Client: How does a small protein grip a site that combines an exposed strand edge, greasy side chains and positive charges? My target is a TIM barrel protein from Klebsiella pneumoniae, and I start from a 79-residue minibinder.

Target sequence: TLAEAAGVTLLLEPLNTRIDHPGMFLNDTRLSLDIIEAVDSPRLQLLFDVYHSMVMEEEMEEVLGGRMHRVGHVQIAQAPERNEPDPRSGEWPEVIARLQRLGYNGAIGLEYKPSLPAAASVARAREATGLSC

Starting binder: QLYDLDDNERIVAYQNVGGNIFAIIYDEDTGEYVVYDEDADDENYYEVVYDEDYGELYVIYRQVDDDGDVWYTIYPYLN

Predicted complex (target, then binder):
């Protein structure tokens, strides 16, 4: 809305080009952070979408290392289908712990294509991640 | 945000969504939680889920993309 146009922070999100966005220029987290550093504005930060980073087979510590302060938001979804995080994968507690060890203490959101009705989908994601409100 | 509530409705929480504060409304007649969003349409709206195990409300933003796929965006609450 018009209220959102004033004083906004822009989030730059690298995407994956292997599945969802073939041909997209910005598919590289390290490059995205290089751009953000070059701009050096508090109004431009990284949106780190773990789903895209996993699809592009990035190593989180290598691409983010030392620059976590440039990350404004993190979001997750289950690769490769981009559904709700699935407790059967067992990976999400360690993924979250890695983010924390790298210095991320912000919110972790979800952006995904549900495979279950809303209540069941949220319950699965909560079981997988242990995230609370 | 001023909300024009019916007699059976009451505000039970506020949610920060993208820098805007929205009220979560409980409808005492239906037992349902909703978000008032004047910009909502048939395909793009907020849905509220109550997690009885933890006693918590989750706000889901439901969208449909140009290909017809449904997406959920879940905004974490900070307590």
């Amino acid at each position: 809305t018009l209220a959102e146009a004033a004083g906004v922070t822009l989030l730059l999100e690298p995407l994956n080009t292997r599945i969802d966005h073939p041909g997209m220029f910005l598919n590289d987290t390290r490059l995205s952070l290089d751009i953000i550093e070059a701009v050096d504005s508090p109004r431009l930060q990284l949106l780190f979408d773990v789903y895209h980073s996993m699809v592009m087979e990035e190593e989180m510590e290598e691409v983010l290392g030392g620059r976590m302060h440039r990350v404004g938001h993190v979001q997750i979804a289950q690769a490769p289908e981009r559904n709700e995080p699935d407790p059967r994968s067992g990976e999400w507690p360690e993924v979250i712990a890695r983010l924390q060890r790298l210095g991320y203490n912000g919110a972790i959101g979800l952006e995904y294509k549900p495979s279950l009705p809303a209540a069941a989908s949220v319950a699965r994601a909560r079981e997988a991640t242990g995230l609370s409100c | 945000q001023l909300y024009d509530l019916d007699d059976n409705e009451r505000i039970v929480a506020y949610q920060n969504v993208g820098g805007n504060i929205f009220a979560i409304i409980y409808d005492e007649d239906t037992g349902e939680y909703v978000v008032y969003d004047e910009d909502a349409d048939d395909e793009n709206y907020y849905e509220v889920v109550y997690d009885e195990d933890y006693g918590e409300l989750y706000v889901i933003y439901r969208q449909v993309d140009d290909d017809g796929d449904v997406w959920y965006t879940i905004y974490p609450y900070l307590n």

Consultant: It needs to satisfy backbone hydrogen bonds, cover nonpolar surface and accommodate the charges. Every structure and outcome here is a computed prediction, with no experiment behind it. At the start, binder Y72 and I74 in strand 6 pair through their backbones with target Y112 and L110. Strands 4 and 5 face the target helix carrying A118, V122 and R126, and acidic binder residues form salt bridges with R126 and K113.

Client: With that design as the current lead, what do the binder mutations Y54H and Y77E do?

Consultant: Predicted binding is about the same, so neither is kept. Both sit in loops. H54 still rests against target R126 and adds a hydrogen bond to it, while E77 gives up most of tyrosine's contact with target C133.

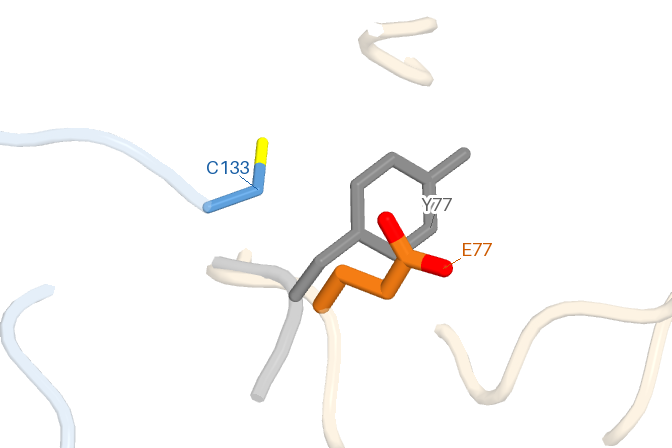
Y77E beside target C133, with the old side chain gray, the new one orange and target residues blue. Dashes in these pictures mark polar contacts in a single prediction; the discussion ignores those that don't recur across predictions.

Client: What about Y58W in strand 5?

Consultant: It is predicted to improve binding and becomes the current lead. Tyrosine lies against target V122, R126 and C133 and hydrogen-bonds to R126. Tryptophan loses that bond but keeps those neighbors and reaches L131. Its larger ring probably covers this mostly nonpolar patch better.

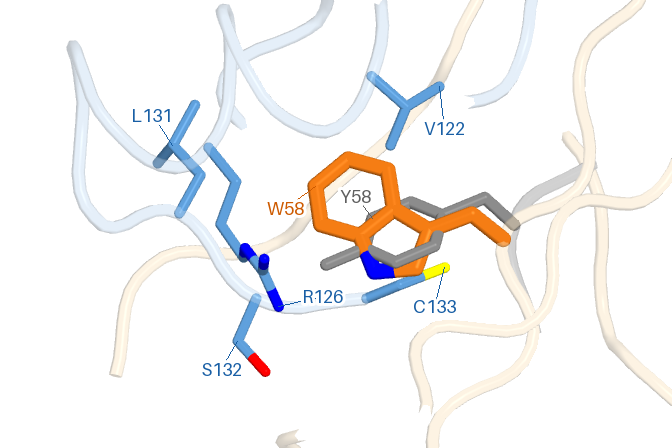
Y58W with target V122, R126, L131, S132 and C133.

Client: And E47R in strand 4?

Consultant: The prediction hardly moves, and E47 stays. Arginine settles against target A118, which glutamate only grazes, while binder W71 loses touch with target E111. The position seems to tolerate either charge.

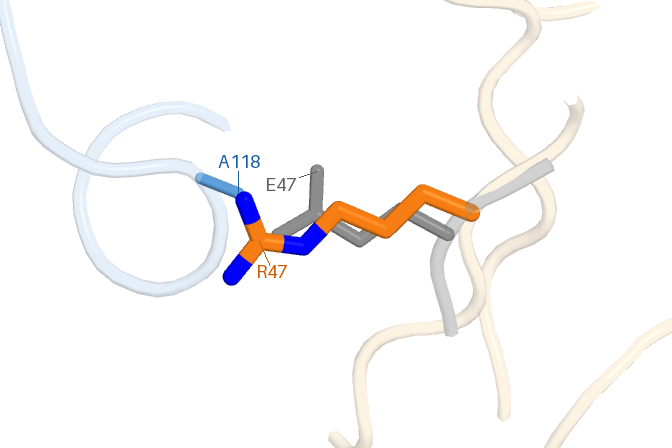
E47R beside target A118.

Client: How does Y75T in strand 6 fare?

Consultant: It leaves predicted binding essentially unchanged and is not adopted. Tyrosine leans on target H73, whereas the shorter threonine only brushes H73 and G109. That ring contact appears dispensable.

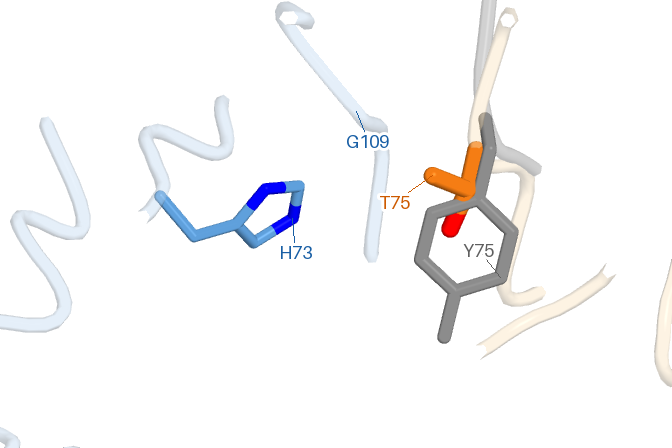
Y75T with target H73 and G109.

Client: Suppose D51R is combined with D69F?

Consultant: This variant is predicted to impair binding and is dropped. In the current lead, D51 in strand 4 sits at the fringe of target R126, and D69 in strand 6 forms a salt bridge with target K113. Putting a positive charge near R126 or removing the partner of K113 could hurt, but the variant has no reliable modelled placement to show which.

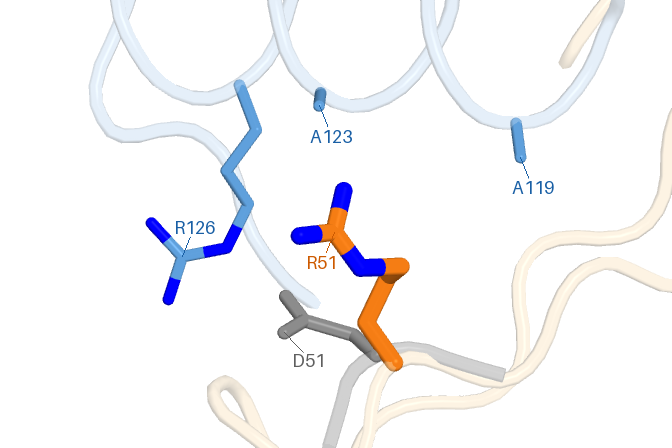
D51R with target A119, A123 and R126.

Client: What happens with I60T and I74R?

Consultant: Together they are predicted to impair binding severely, so both isoleucines stay. I60 in strand 5 touches target V122, and I74 nestles against target L110 and Y112. Polar or charged replacements plausibly suit these greasy surfaces poorly, though the variant's position on the target is too uncertain to describe new contacts.

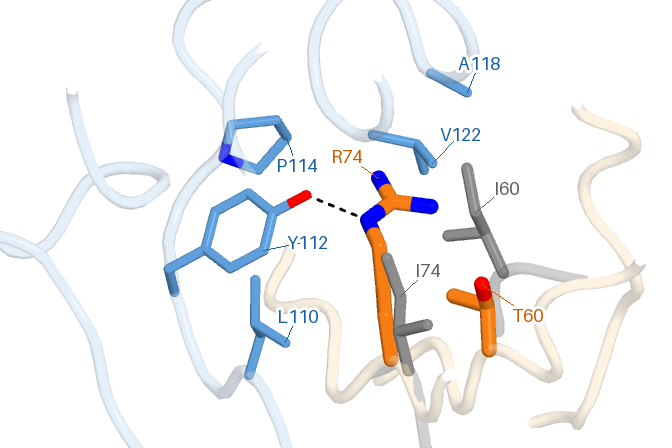
I74R and I60T with target L110, Y112, P114, A118 and V122.

Client: What about E56K, I60M and Y72S together?

Consultant: They are predicted to impair binding greatly and are discarded. In the current lead, E56 in strand 5 hydrogen-bonds to target S132, I60 meets V122, and the Y72 ring lies among Y112, P114 and A118. Serine could not fill that ring's space, but with three mutations and no trustworthy docked arrangement, the cause stays open.

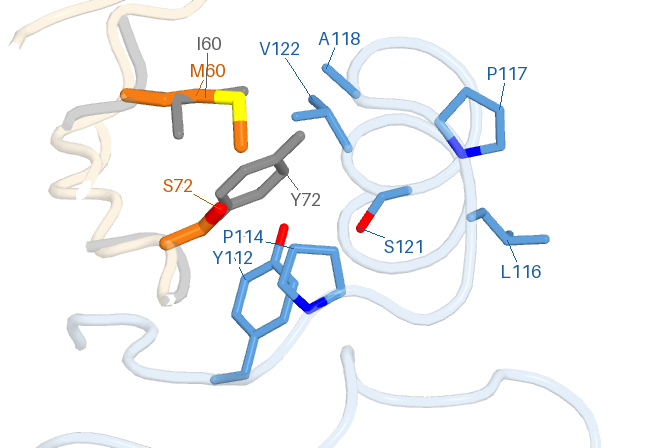
Y72S and I60M with target residues including Y112, P114, A118 and V122.

Client: And D53T with P76A?

Consultant: The pair is predicted to improve binding, giving a new current lead. Loop position 53 has no lasting target contact either way. In strand 6, A76 keeps proline's backbone hydrogen bond with target I108 and its contact with L131, but leaves L110. Binder L78 now reaches target I96 and L131, and binder Q15 reaches C133. Removing proline may let the strand's end settle, although neither mutation is examined alone.

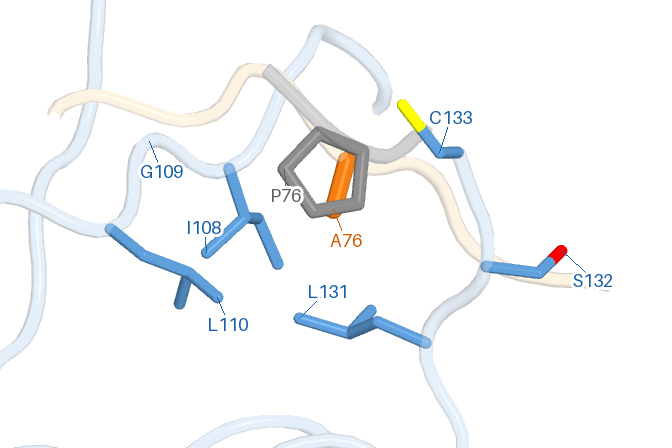
P76A with target I108, G109, L110, L131, S132 and C133.

Client: What do W71V and N79R do?

Consultant: They are predicted to impair binding sharply, and neither is retained. W71 in strand 6 spans target R82, E111, Y112 and K113, while valine reaches only K113. The terminal N79 hydrogen-bonds to target S132 and the G130 backbone, while arginine merely skims L131. The binder also docks differently, perhaps because both ends of this stretch lose their hold.

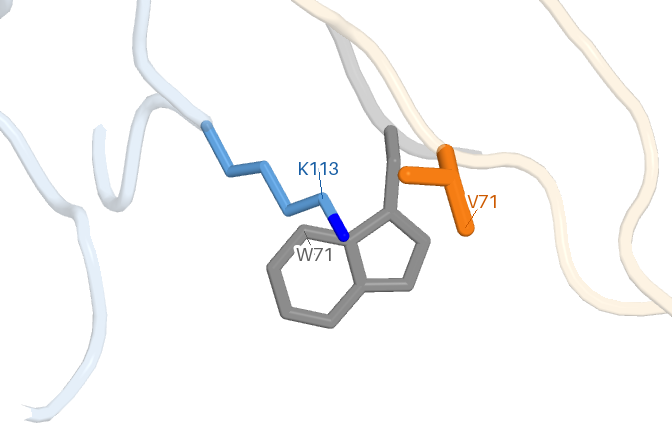
W71V beside target K113, with the old binder laid onto the new pose.

Client: How about L78P in the tail?

Consultant: No real change in binding is predicted, so the current lead stands. Proline keeps leucine's contacts with target Q100 and L131 but lets go of I96, apparently at little cost.

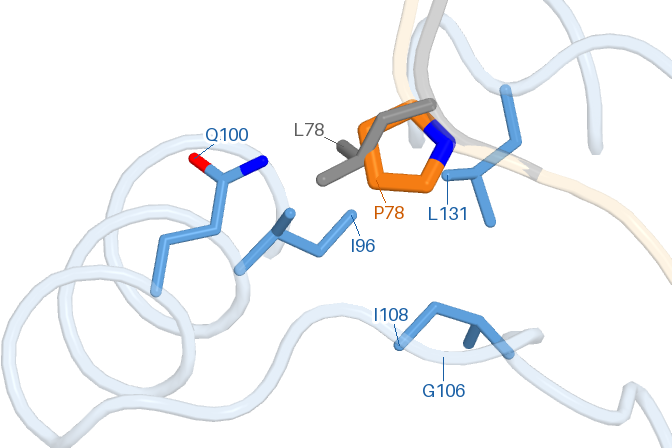
L78P with target I96, Q100, G106, I108 and L131.

Client: And the loop mutation E43D?

Consultant: Predicted binding holds level, and E43 remains. The charge is conserved, and neither side chain stays in contact with the target.

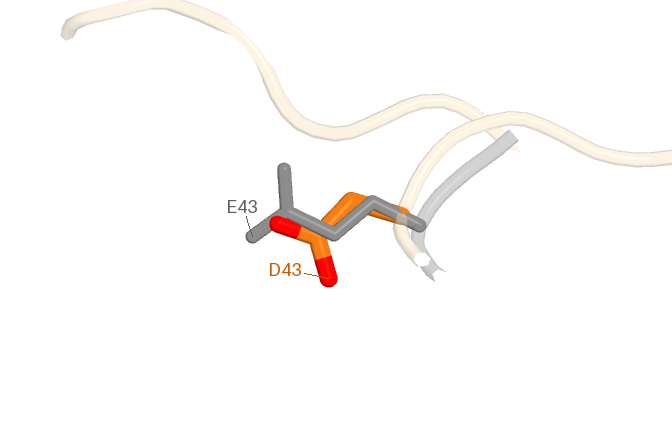
E43D, with no target residue close enough to draw.

Client: What if Q15R, Y77Q and L78P come together?

Consultant: This variant is predicted to improve binding and takes over as the current lead. R15 in strand 1 touches target C133, as glutamine does. Q77 preserves tyrosine's contact with target A107 and its backbone pairing with S132, adding another hydrogen bond to S132. P78 trades I96 and Q100 for I108 while staying on L131. Since L78P alone is neutral, the gain presumably needs at least one of the other mutations.

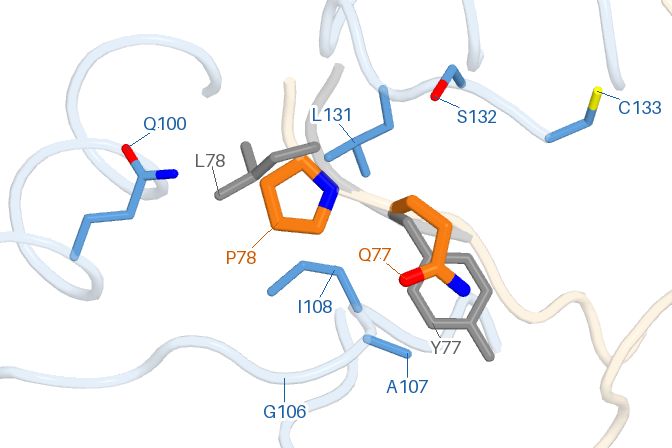
Y77Q and L78P with target residues including A107, I108, L131 and S132.

Client: What does A13E in strand 1 do?

Consultant: It is predicted to improve binding, so it joins the current lead. Neither alanine nor glutamate makes steady contact with the target. Elsewhere, binder E56 shifts from target C133 to S132, V49 leaves target V122, and Q77 loses its extra hydrogen bond. These contacts do not explain the gain.

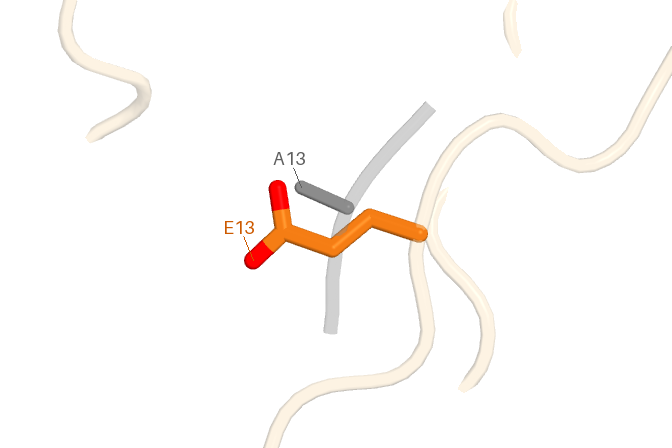
A13E, with no target residue near enough to show.

Client: How do E56K, V59T and I74F fare?

Consultant: The combination is predicted to impair binding markedly and is set aside. E56 forms a salt bridge with target R126, which K56 loses, touching C133 instead. V59 in strand 5 has a faint contact with C133 that threonine lacks. F74 keeps the backbone pairing and the contacts with target L110 and Y112, and extends to V122, while binder W58 loses L131. Charge reversal or crowding by the ring could be responsible, even though binder D51 now bridges to R126.

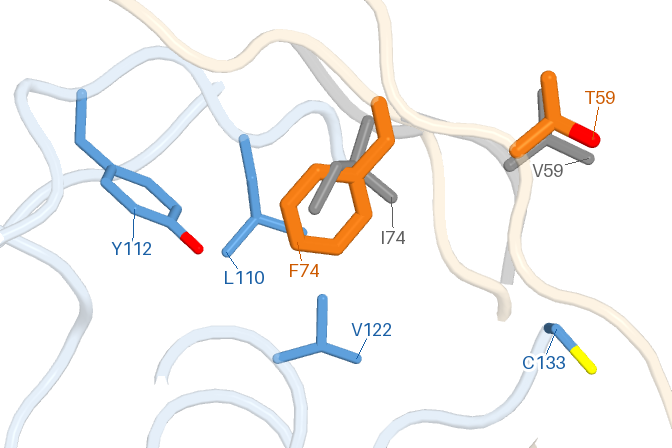
I74F and V59T with target L110, Y112, V122 and C133.

Client: And R15T with W71F?

Consultant: They are predicted to impair binding heavily, so the current lead is unchanged. T15 loses arginine's slight contact with target C133. F71 meets the same target residues as tryptophan: R82, E111, Y112 and K113. The contacts reveal little here. A smaller ring may cover that surface less well, but R15T could also contribute.

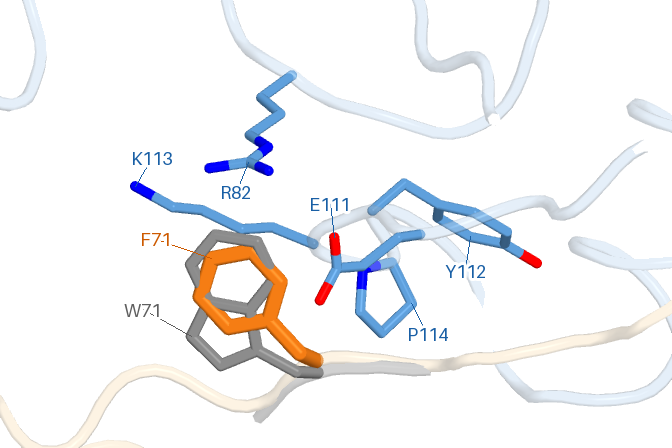
W71F with target R82, E111, Y112, K113 and P114.

Client: What about I60L, I74N and Q77S?

Consultant: This set is predicted to impair binding substantially and is not carried forward. L60 still touches target V122. N74 keeps the backbone bond and contact with target L110 but loses Y112. S77 gives up target A107 and the pairing with S132, bonding to the I108 backbone instead, and neighboring binder residues lose contacts too. A polar residue on a greasy patch and a loosened tail are both plausible causes.

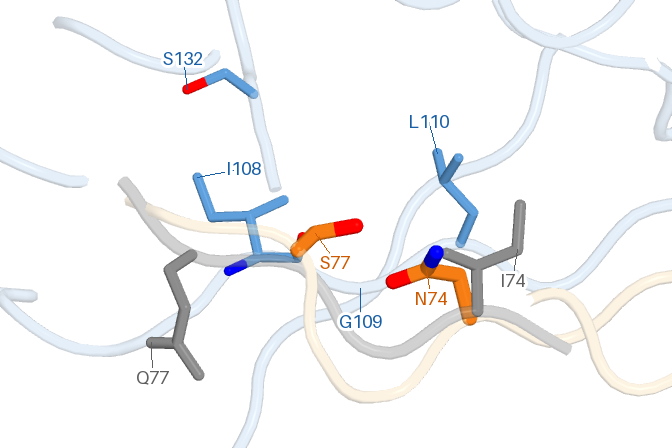
Q77S and I74N with target I108, G109, L110 and S132, the old binder laid onto the new pose.

Client: What does A76V do?

Consultant: Binding is predicted to stay much the same, and alanine remains. Valine keeps the backbone bond to target I108 and spreads beyond L131 to I108, L110, S132 and C133. However, binder W58 loses L131 and P78 loses I108, so the added bulk may simply displace other contacts.

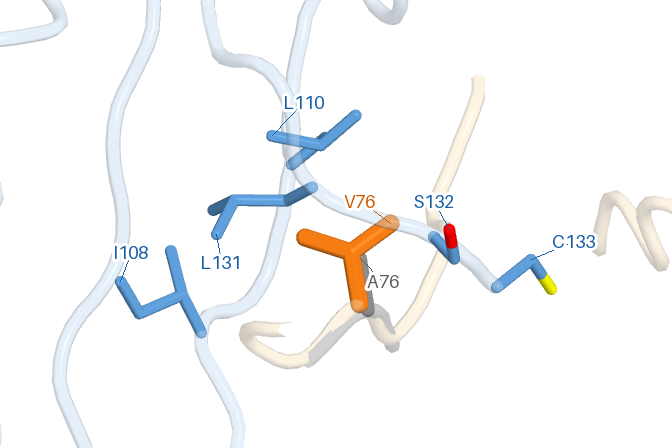
A76V with target I108, L110, L131, S132 and C133.

Client: And Y54F?

Consultant: It makes no appreciable difference to predicted binding and is not kept. Either ring rests against target R126, and binder D51 gains a salt bridge to that arginine. The tyrosine hydroxyl seems unnecessary.

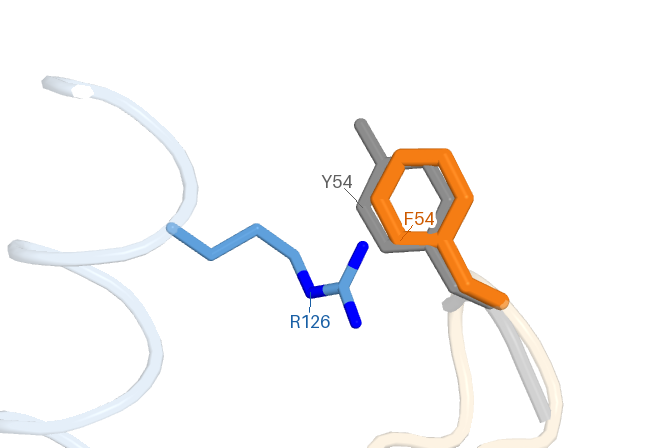
Y54F beside target R126.

Client: Which design comes out best overall?

Consultant: The one carrying A13E, Q15R, D53T, Y58W, P76A, Y77Q and L78P. It is predicted to improve binding greatly over the start, and its interface is modelled with confidence.

Final binder: QLYDLDDNERIVEYRNVGGNIFAIIYDEDTGEYVVYDEDADDENYYEVVYDETYGELWVIYRQVDDDGDVWYTIYAQPN

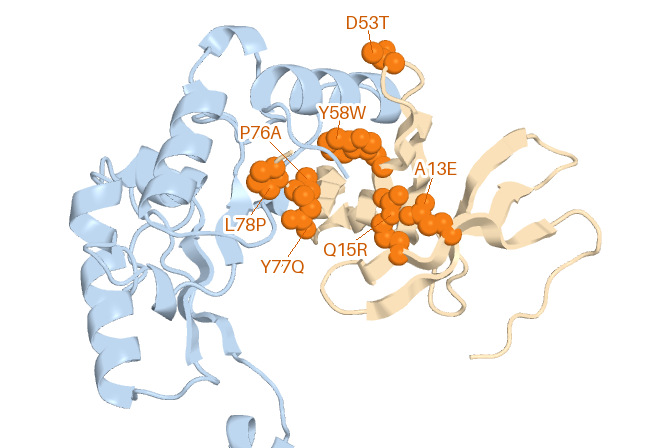
The whole final complex, with the target pale blue, the binder pale orange and side chains that differ from the start as orange spheres.

Client: So what does this target want from a binder?

Consultant: The predictions favor a strand whose backbone at binder positions 72, 74 and 76 pairs with target Y112, L110 and I108, followed by a tail that hydrogen-bonds to S132 and G130. Among side chains, the clearest preference is tryptophan over tyrosine at 58, covering target V122, R126 and L131. Glutamate at 13 is also favored, for unexplained reasons.

The best design also has tryptophan at 71 across target R82 and E111 to K113, tyrosine at 72 beside P114, isoleucines at 60 and 74 on the nonpolar patch, and acids at 56 and 69 facing R126 and K113. Alanine or valine serves at 76, and positions 43, 47, 54, 75 and 78 tolerate the alternatives tried.

The predictions argue against shrinking the rings at 71 and 72, replacing I74 with polar or bulkier residues, and removing the acids near the target's positive charges. Those warnings all come from combined mutations, so each is an inference about an individual position.